# Shaping a minibinder against Marinagarivorans gluconokinase

The surface that this binder covers on gluconokinase from Marinagarivorans is built from helices, strands and the loops between them, with charged and polar groups beside exposed hydrophobic side chains. The binder is an 89-residue protein with four helices. All structures here are modelled, and every effect on binding comes from a computed assessment of the interface rather than a measurement.

Target sequence: MPVFDTAALSVEPQQVDPQMTQPYLIISMGVSGSGKSTVAQMLSDKFKLPFLEADDFHSAENKAHMAEGKALTDEMREPWIASICEKIKSDGKSCVLAYSGLRRSHRQKFRELGFRTLFLYLNGSKELIAQRMSERAGHFMPVSLLDSQFASMDAPQDEPDMVLVSIDATVPEIVDSATKITSDFIAKH

Starting binder: MTREELRRYFDRAADRLADRMPALREDVAELREIFSSRPGDAELRRAERVMKSMFRFFEKTGFPDESFDSLDDAVALAEAIVKARRAQR

Folding the sequences together gives this model.
């Protein structure tokens, strides 16, 4: 019995035996308009985990390239993914990441960090997402802008740590579903 | 959504978009100026023209792809315009 500390600490067994000290990484993923950052933030709040936003990690070089109106290549994305991975590994703590996750090979990089990974794929049809974005943006947004993201999405394949969460529901229902999946994941070793 | 929550949402999207897309920085700054106080009809017409130009830029460049989720930020800015129009009625 320790210890301390303000014991304000509950008895919740946050402690893990030495064989099971592996931290976890919860990744909320999907295309633009899927709600990945909202879900990630809500999970961070509910589970008291640090929240990371992948888009905050772009280099000045990548930003300059995109400022010229040019899409990044996969080779340019690799240092971006690496910098996120370095932050997660350096912090060494379980956390929640909001990340689009379109390329399977990039998803794999997060699996190589020594963390238990859970990918929550916020899944919805292009039509559903387009309708939701159009309701927010009115006539300003061409729906065709989603085509490239859906064309870029590598379908889940042999990824047992990925769970699809339908977004054809209300935000509270989506969050409740994601919360249940995350709670079950954390409870397992 | 309260007016304060909407403003915070707008400011966050504007900050992210301007940081991530320097080519749009002047457009974002104009939207910030317009929304620094309650915009009238002339200011909203300006904001609408700016927003159309920004989406045209995205369409021209093939943006977005996985690397930058600036489409969500642009949609958030457009949403502020739509909500401001509704509030005029």

Each variant is made from the current lead, the best design so far, and compared with it. Mutations arrive in groups, so explanations involving any one of them are inferences.

## 1. D15R, S67V and D69N

What happens with D15R in helix 1, S67V in the loop before helix 4, and D69N in that helix?

The variant ranks worse than the starting design, which stays the lead. Binder D69 forms a salt bridge with target K36 but lies near the like-charged target D55. Asparagine hydrogen-bonds to both, so losing the attraction may cost more than easing the repulsion gains. The new valine packs against target W80, while position 15 makes no steady contact.

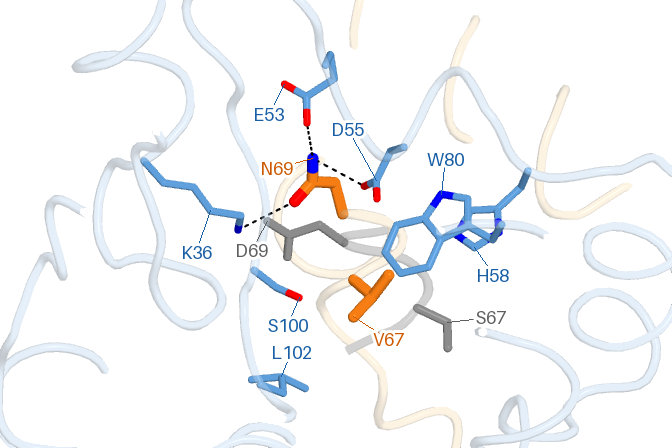
D69N and S67V near target K36, D55 and W80, with old side chains gray, new ones orange and target residues blue. In every panel, a dashed line is a polar contact in that particular model; the description keeps to bonds found in a majority of the models.

## 2. M21V, E59T and T61Q

How does the binder fare with M21V after helix 1, plus E59T and T61Q in helix 3?

It scores below the current lead. Binder M21, E59 and T61 rest against target M66, P142 and G69, respectively. Their replacements only graze the target, which suggests a looser fit.

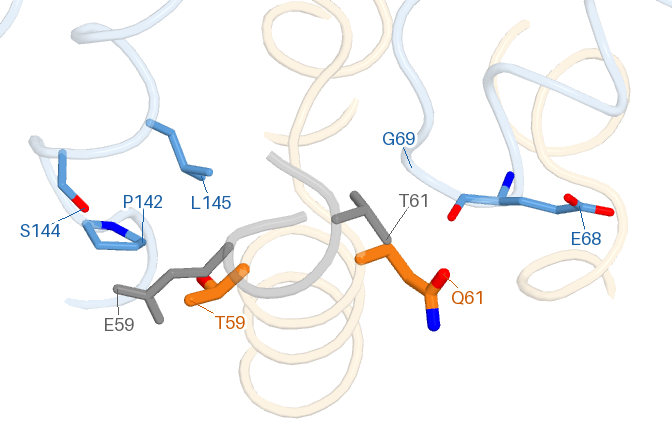
E59T and T61Q beside target G69, P142 and L145.

## 3. Y9R, D73E and R86K

What comes of Y9R in helix 1 with D73E and R86K in helix 4?

The ranking is essentially unchanged, and the lead stays. Binder Y9 hydrogen-bonds to target R136, whereas arginine puts a like charge there, apparently at little net cost. The other mutations conserve charge at positions with little or no target contact.

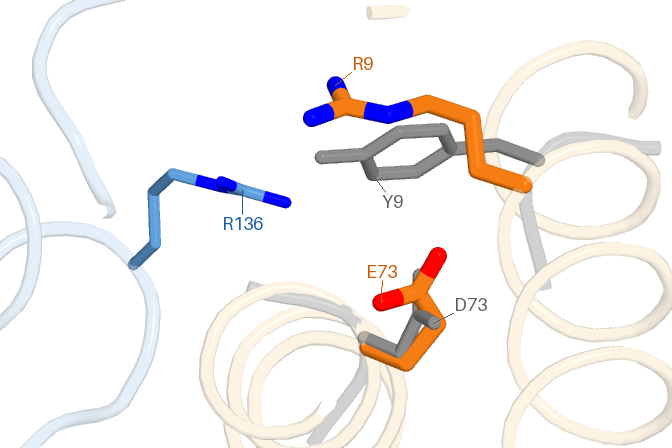
Y9R and D73E, shown with target R136.

## 4. T61G, D65E and F68S

What is the effect of T61G in helix 3, D65E in the following loop, and F68S in helix 4?

This variant ranks far better and becomes the current lead, carrying all three mutations forward. Binder G61 trades packing against target G69 for a backbone-to-backbone hydrogen bond with target A71.

Binder D65 pairs with target R77. The longer glutamate instead lies against target W80, L102, R103 and H106, with hydrogen bonds to Y99, H106 and, through its backbone, S100. At binder position 68, a ring resting on target M66 gives way to a serine that hydrogen-bonds to target K36 and, through its backbone, S32 and D55. Extra reach at 65 and less bulk nearby plausibly let this segment settle among the target's polar groups.

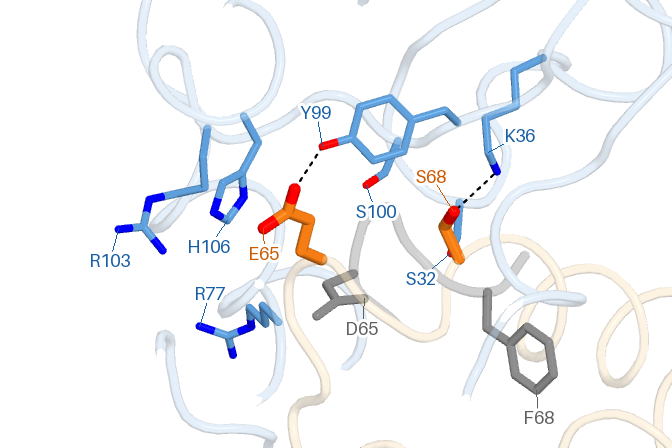
D65E and F68S among target S32, K36, Y99 and H106, with the old binder laid onto the new pose.

## 5. F63S, D73Y and V82L

Where does the design land with loop mutation F63S and helix 4 mutations D73Y and V82L?

It scores far below the current lead. The ring of binder F63 covers target M66, G69, K70 and A71, a surface that serine is probably too small to fill. New contacts from binder Y73 to target E53 and from binder L82 to target F140 do not compensate.

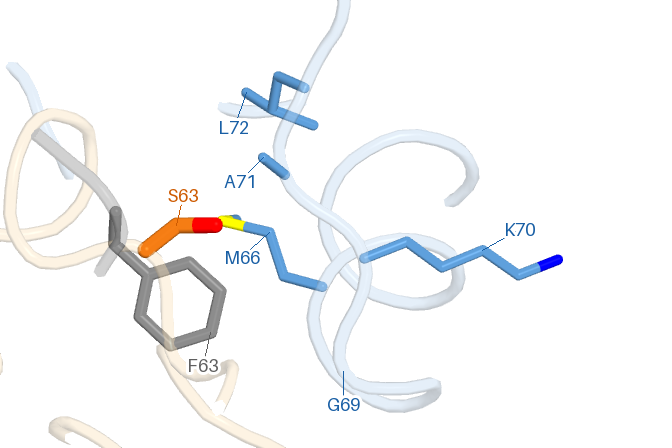
F63S beside target M66, G69, K70 and A71.

## 6. P22V, D69N and E79W

What follows from P22V in helix 2 together with D69N and E79W in helix 4?

The combination is expected to hurt. Binder N69 keeps hydrogen bonds to target K36 and S37, and binder W79 still lies against target R136, but both positions lose their salt bridges. Valine at 22 touches target K63 as proline does, leaving lost charge pairing as a likely cause.

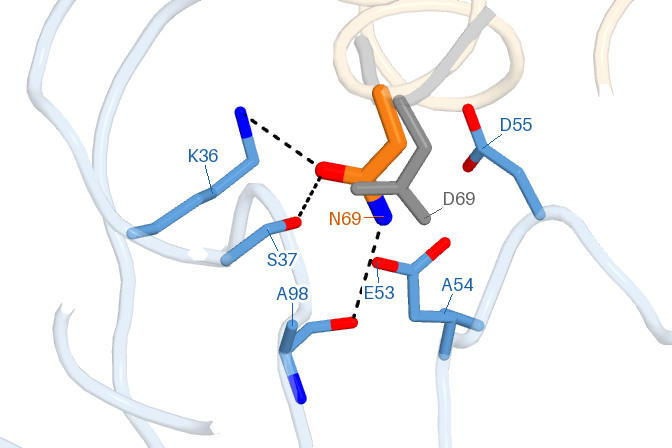
D69N near target K36, S37 and D55.

## 7. G61T, G62L and S68A

How do G61T in helix 3, G62L just after it, and S68A in helix 4 compare with the current lead?

They rank far worse. Restoring threonine at 61 exchanges the backbone bond with target A71 for packing on G69, and leucine at 62 loses a backbone bond to target S148. Alanine at 68 keeps the bond to target S32 but drops those to K36 and D55. The segment may depend on glycine's flexibility, serine's hydroxyl, or both.

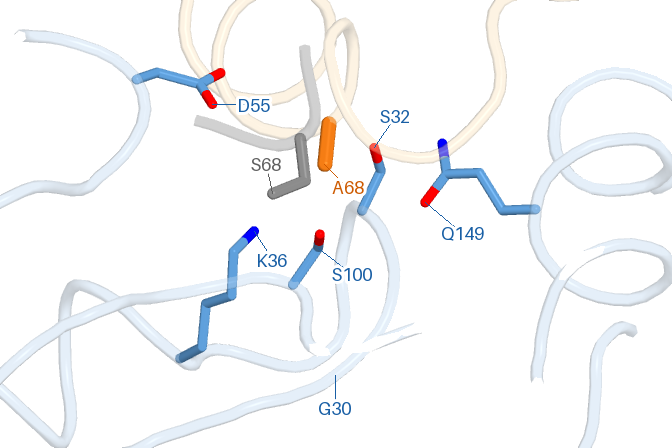
S68A with target S32, K36 and D55.

## 8. R20L, E48D and V82S

What if helix 1 takes R20L, helix 3 takes E48D and helix 4 takes V82S?

Predicted binding suffers greatly. Leucine at 20 still touches target D55 but cannot reproduce arginine's salt bridges to E53 and D56, so this acidic patch probably misses its positive partner. Serine at 82 also loses contact with target A137, while binder D48 stays against target F140.

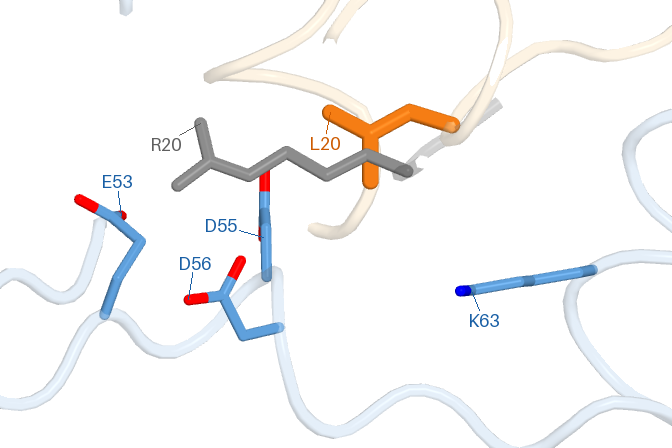
R20L facing target E53, D55 and D56.

## 9. E65A, E66S and D72A

What do loop mutations E65A and E66S do alongside D72A in helix 4?

Together they score far below the current lead. Alanine at 65 gives up the contacts around target W80 and H106. Serine at 66 hydrogen-bonds to target R77, where glutamate makes a salt bridge and also packs against target M66, L72 and W80. Alanine at 72 loses the salt bridge to target K36. Both reach and charge seem to matter.

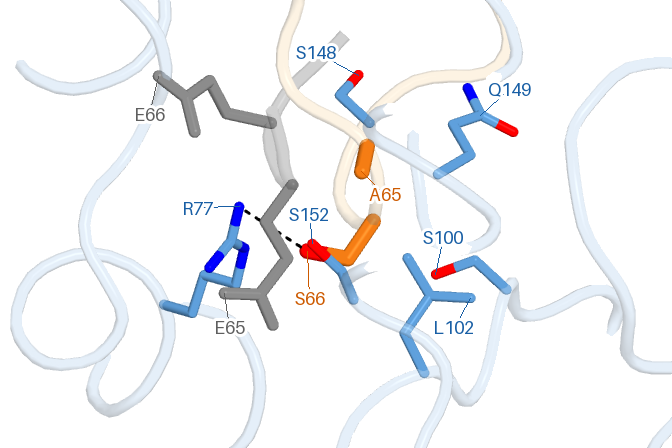
E65A and E66S near target R77, S100 and Q149, with the old binder superimposed on the new pose.

## 10. R20K, F57M and E66Y

How does the design respond to R20K in helix 1, F57M in helix 3 and loop mutation E66Y?

It ranks far worse. Tyrosine at 66 retains only packing against target M66, losing the R77 salt bridge and the hydrogen bonds. Lysine at 20 pairs with target D55 instead of E53 and D56, and methionine at 57 loses touch with target A67. Bulk at 66 appears a poor substitute for glutamate's polar contacts.

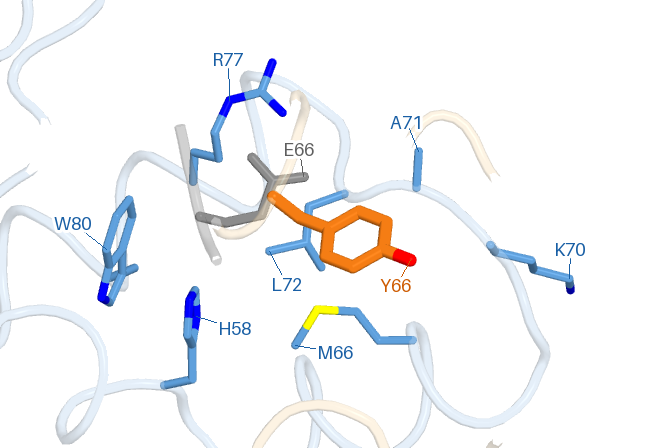
E66Y among target M66, L72, R77 and W80.

## 11. P64K, E65D and S68Y

What results from P64K and E65D in the loop, with S68Y in helix 4?

These are expected to hurt considerably. Aspartate at 65 preserves the charge yet contacts only target L102, which points to a need for length. Tyrosine at 68 gains packing against target S100 and Q149 but sacrifices hydrogen bonds to K36 and D55. Position 64 hardly meets the target either way.

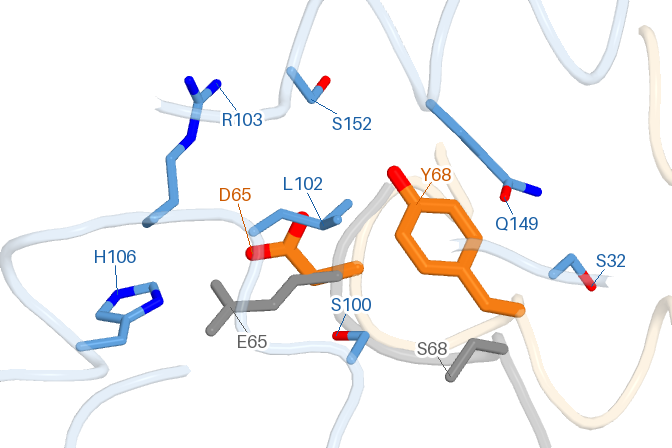
E65D and S68Y near target S32, S100, L102 and Q149.

## 12. R20K, D72Q and V82H

Where does R20K in helix 1 leave the binder when joined by D72Q and V82H in helix 4?

The variant scores far below the current lead. Lysine at 20 forms no salt bridge here, suggesting that arginine's longer, forked side chain suits the acidic patch better. Glutamine at 72 hydrogen-bonds to target S32 and R136 but lacks the charge pairing with K36, and histidine at 82 leaves target A137.

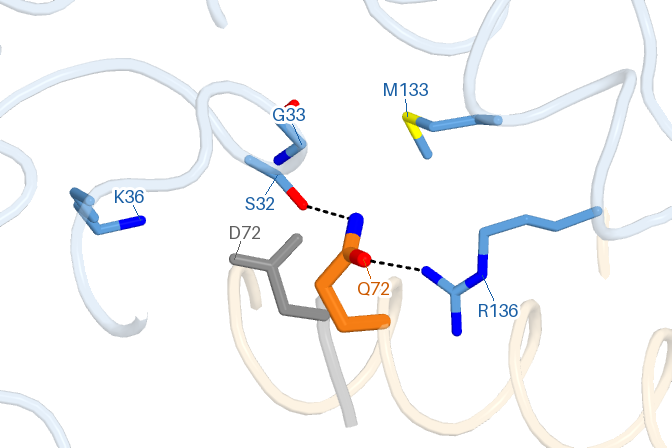
D72Q with target S32, K36 and R136.

## 13. E65V, E66D and L71Y

How do loop mutations E65V and E66D fare with L71Y in helix 4?

The result ranks far worse. Valine at 65 touches target L102 and S148 without glutamate's hydrogen bonds. Aspartate at 66 keeps the salt bridge to target R77 but no longer packs against M66 or W80. These losses seem to outweigh tyrosine's added contacts with target M133, M141 and P142.

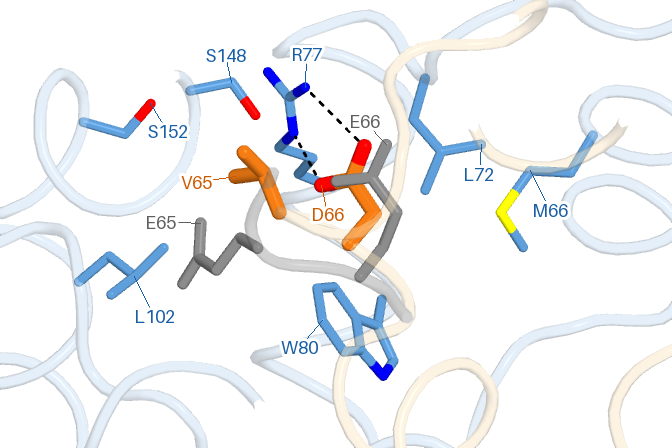
E65V and E66D among target M66, R77, W80 and L102.

## 14. K60R, E66I and S68M

What happens when K60R in helix 3 accompanies E66I in the loop and S68M in helix 4?

The design falls far below the current lead. Isoleucine at 66 merely brushes target R77. Methionine at 68 packs against target V31, S100, L102 and Q149 but loses the bonds to K36 and D55, and position 60 has little contact in either form. Hydrophobic packing apparently cannot replace this polar network.

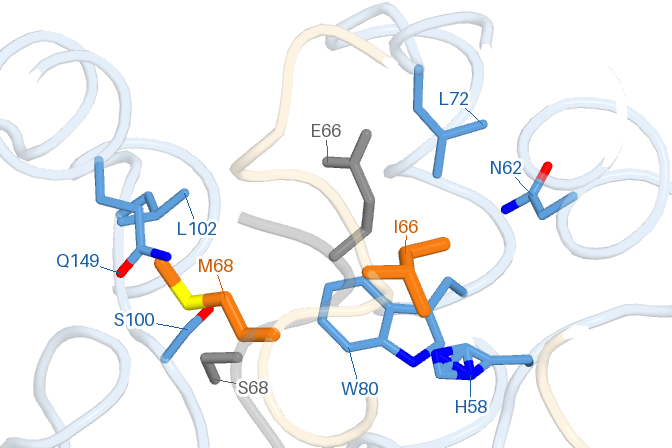
E66I and S68M near target L72, W80, S100 and Q149.

## 15. G61Y, E65D and D69N

What is predicted for G61Y in helix 3, E65D in the loop and D69N in helix 4?

They are expected to hurt greatly. Tyrosine at 61 rests on target G69 without the backbone bond to A71. Aspartate at 65 reaches target W80, S100 and L102 but not R103 or H106, and asparagine at 69 again forfeits the salt bridge to target K36. Each loss may contribute.

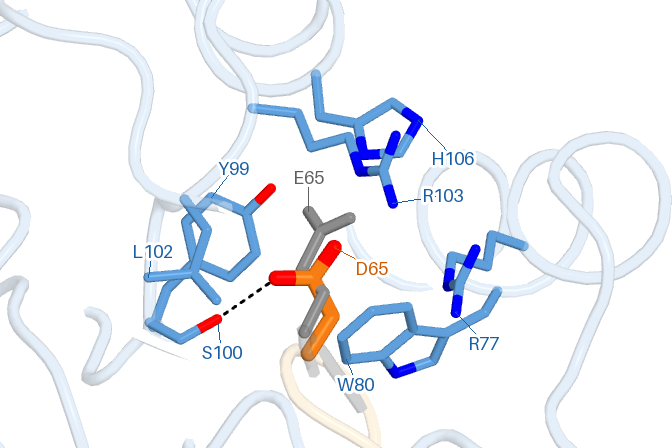
E65D with target W80, S100, L102 and H106.

## 16. A23G, D69E and A76D

What comes of A23G in helix 2 with D69E and A76D in helix 4?

The variant scores above the current lead and replaces it, with all three mutations kept. Alanine at 76 scarcely reaches target R136, whereas aspartate forms a salt bridge, a plausible source of the gain. Glutamate at 69 preserves the salt bridge to target K36 and exchanges a hydrogen bond to S37 for one to the A54 backbone. Glycine at 23 loses most contact with target A67. The bond between binder G61 and target A71 also disappears, so it seems dispensable.

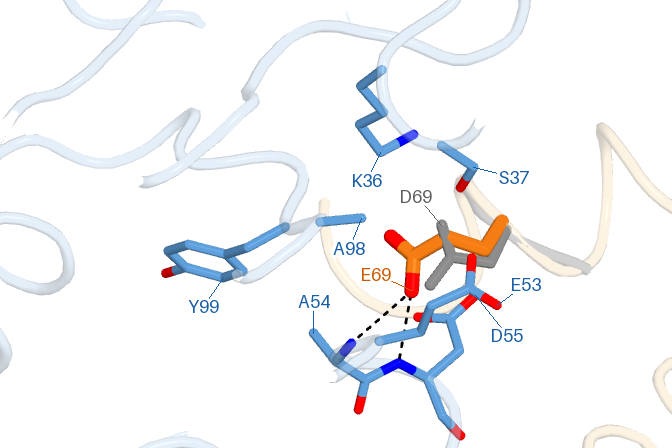
D69E beside target K36, S37, A54 and D55.

## 17. Y9L, E59R and F63A

How does the binder do with Y9L in helix 1, E59R in helix 3 and F63A in the loop?

It ranks far worse. Alanine at 63 touches only target A71, echoing the packing lost with serine. Leucine at 9 loses the hydrogen bond to target R136, and arginine at 59 shifts from target P142 and S144 to L145. Binder E69 also loses its salt bridge to target K36, so the missing ring may be only part of the cause.

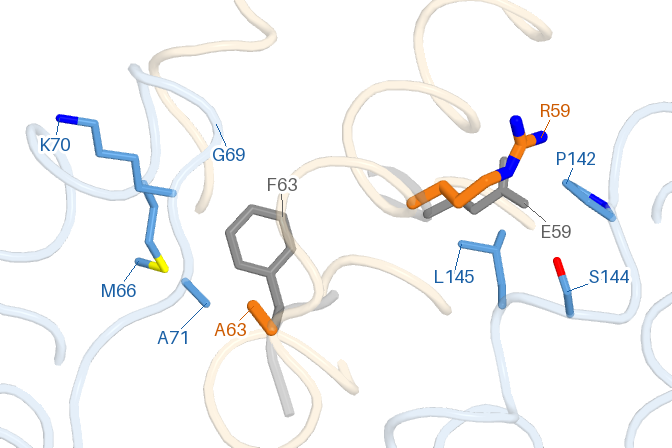
F63A and E59R with target M66, A71, P142 and L145.

## 18. G23I, F55L and E66L

What is the effect of G23I in helix 2, F55L in helix 3 and E66L in the loop?

This set scores far below the current lead. Leucine at 66 preserves packing against target M66, L72 and W80 but loses the R77 salt bridge and the bond to the L72 backbone, suggesting that shape alone is insufficient. Leucine at 55 keeps target F140 while releasing M141, P142 and L145. Isoleucine's new packing against target A67 and G69 does not make up the difference.

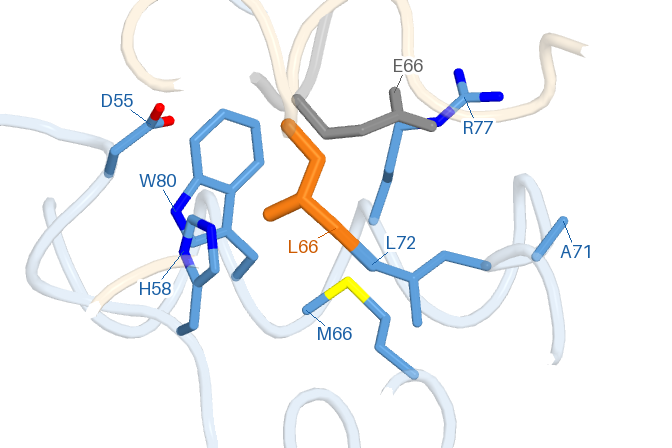
E66L among target M66, L72, R77 and W80.

## The resulting design and what the target favors

The best design is variant 16, which ranks far better than the start and carries A23G, T61G, D65E, F68S, D69E and A76D.

Final binder: MTREELRRYFDRAADRLADRMPGLREDVAELREIFSSRPGDAELRRAERVMKSMFRFFEKGGFPEESSESLDDAVDLAEAIVKARRAQR

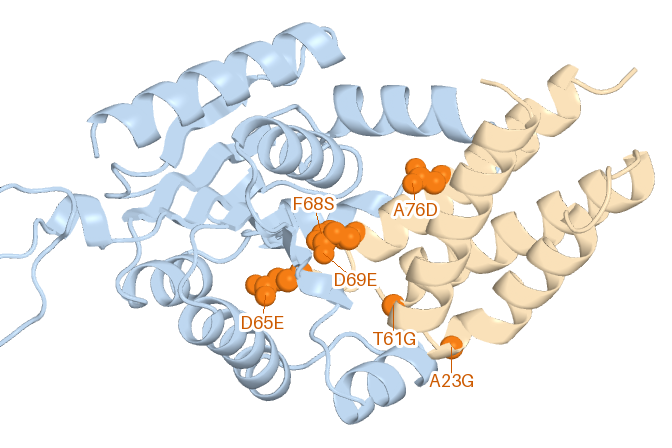
The whole final complex, with the target pale blue, the binder pale orange and side chains that differ from the start as orange spheres.

The predictions favor a closely fitted segment running from the end of binder helix 3 into helix 4, although no mutation is tested alone. It has glycines at 61 and 62, an aromatic ring at 63, and a small, polar serine at 68. Glutamates at 65 and 66 supply both length and charge, packing against target W80 and pairing with target R103 and R77, respectively.

Around that segment, the models favor complementary charges: binder acids at 69 and 72 for target K36, acids at 76 and 79 for target R136, and arginine at 20 for target E53 and D56. Hydrophobic side chains suit the neighboring surface, where binder F55 covers target F140, M141, P142 and L145, and binder V82 meets target A137.

The predicted changes to avoid are shortening or neutralizing the binder's loop glutamates, removing charge at 20, 69 or 72, adding bulk at 61, 62 or 68, and shrinking the rings at 55 or 63.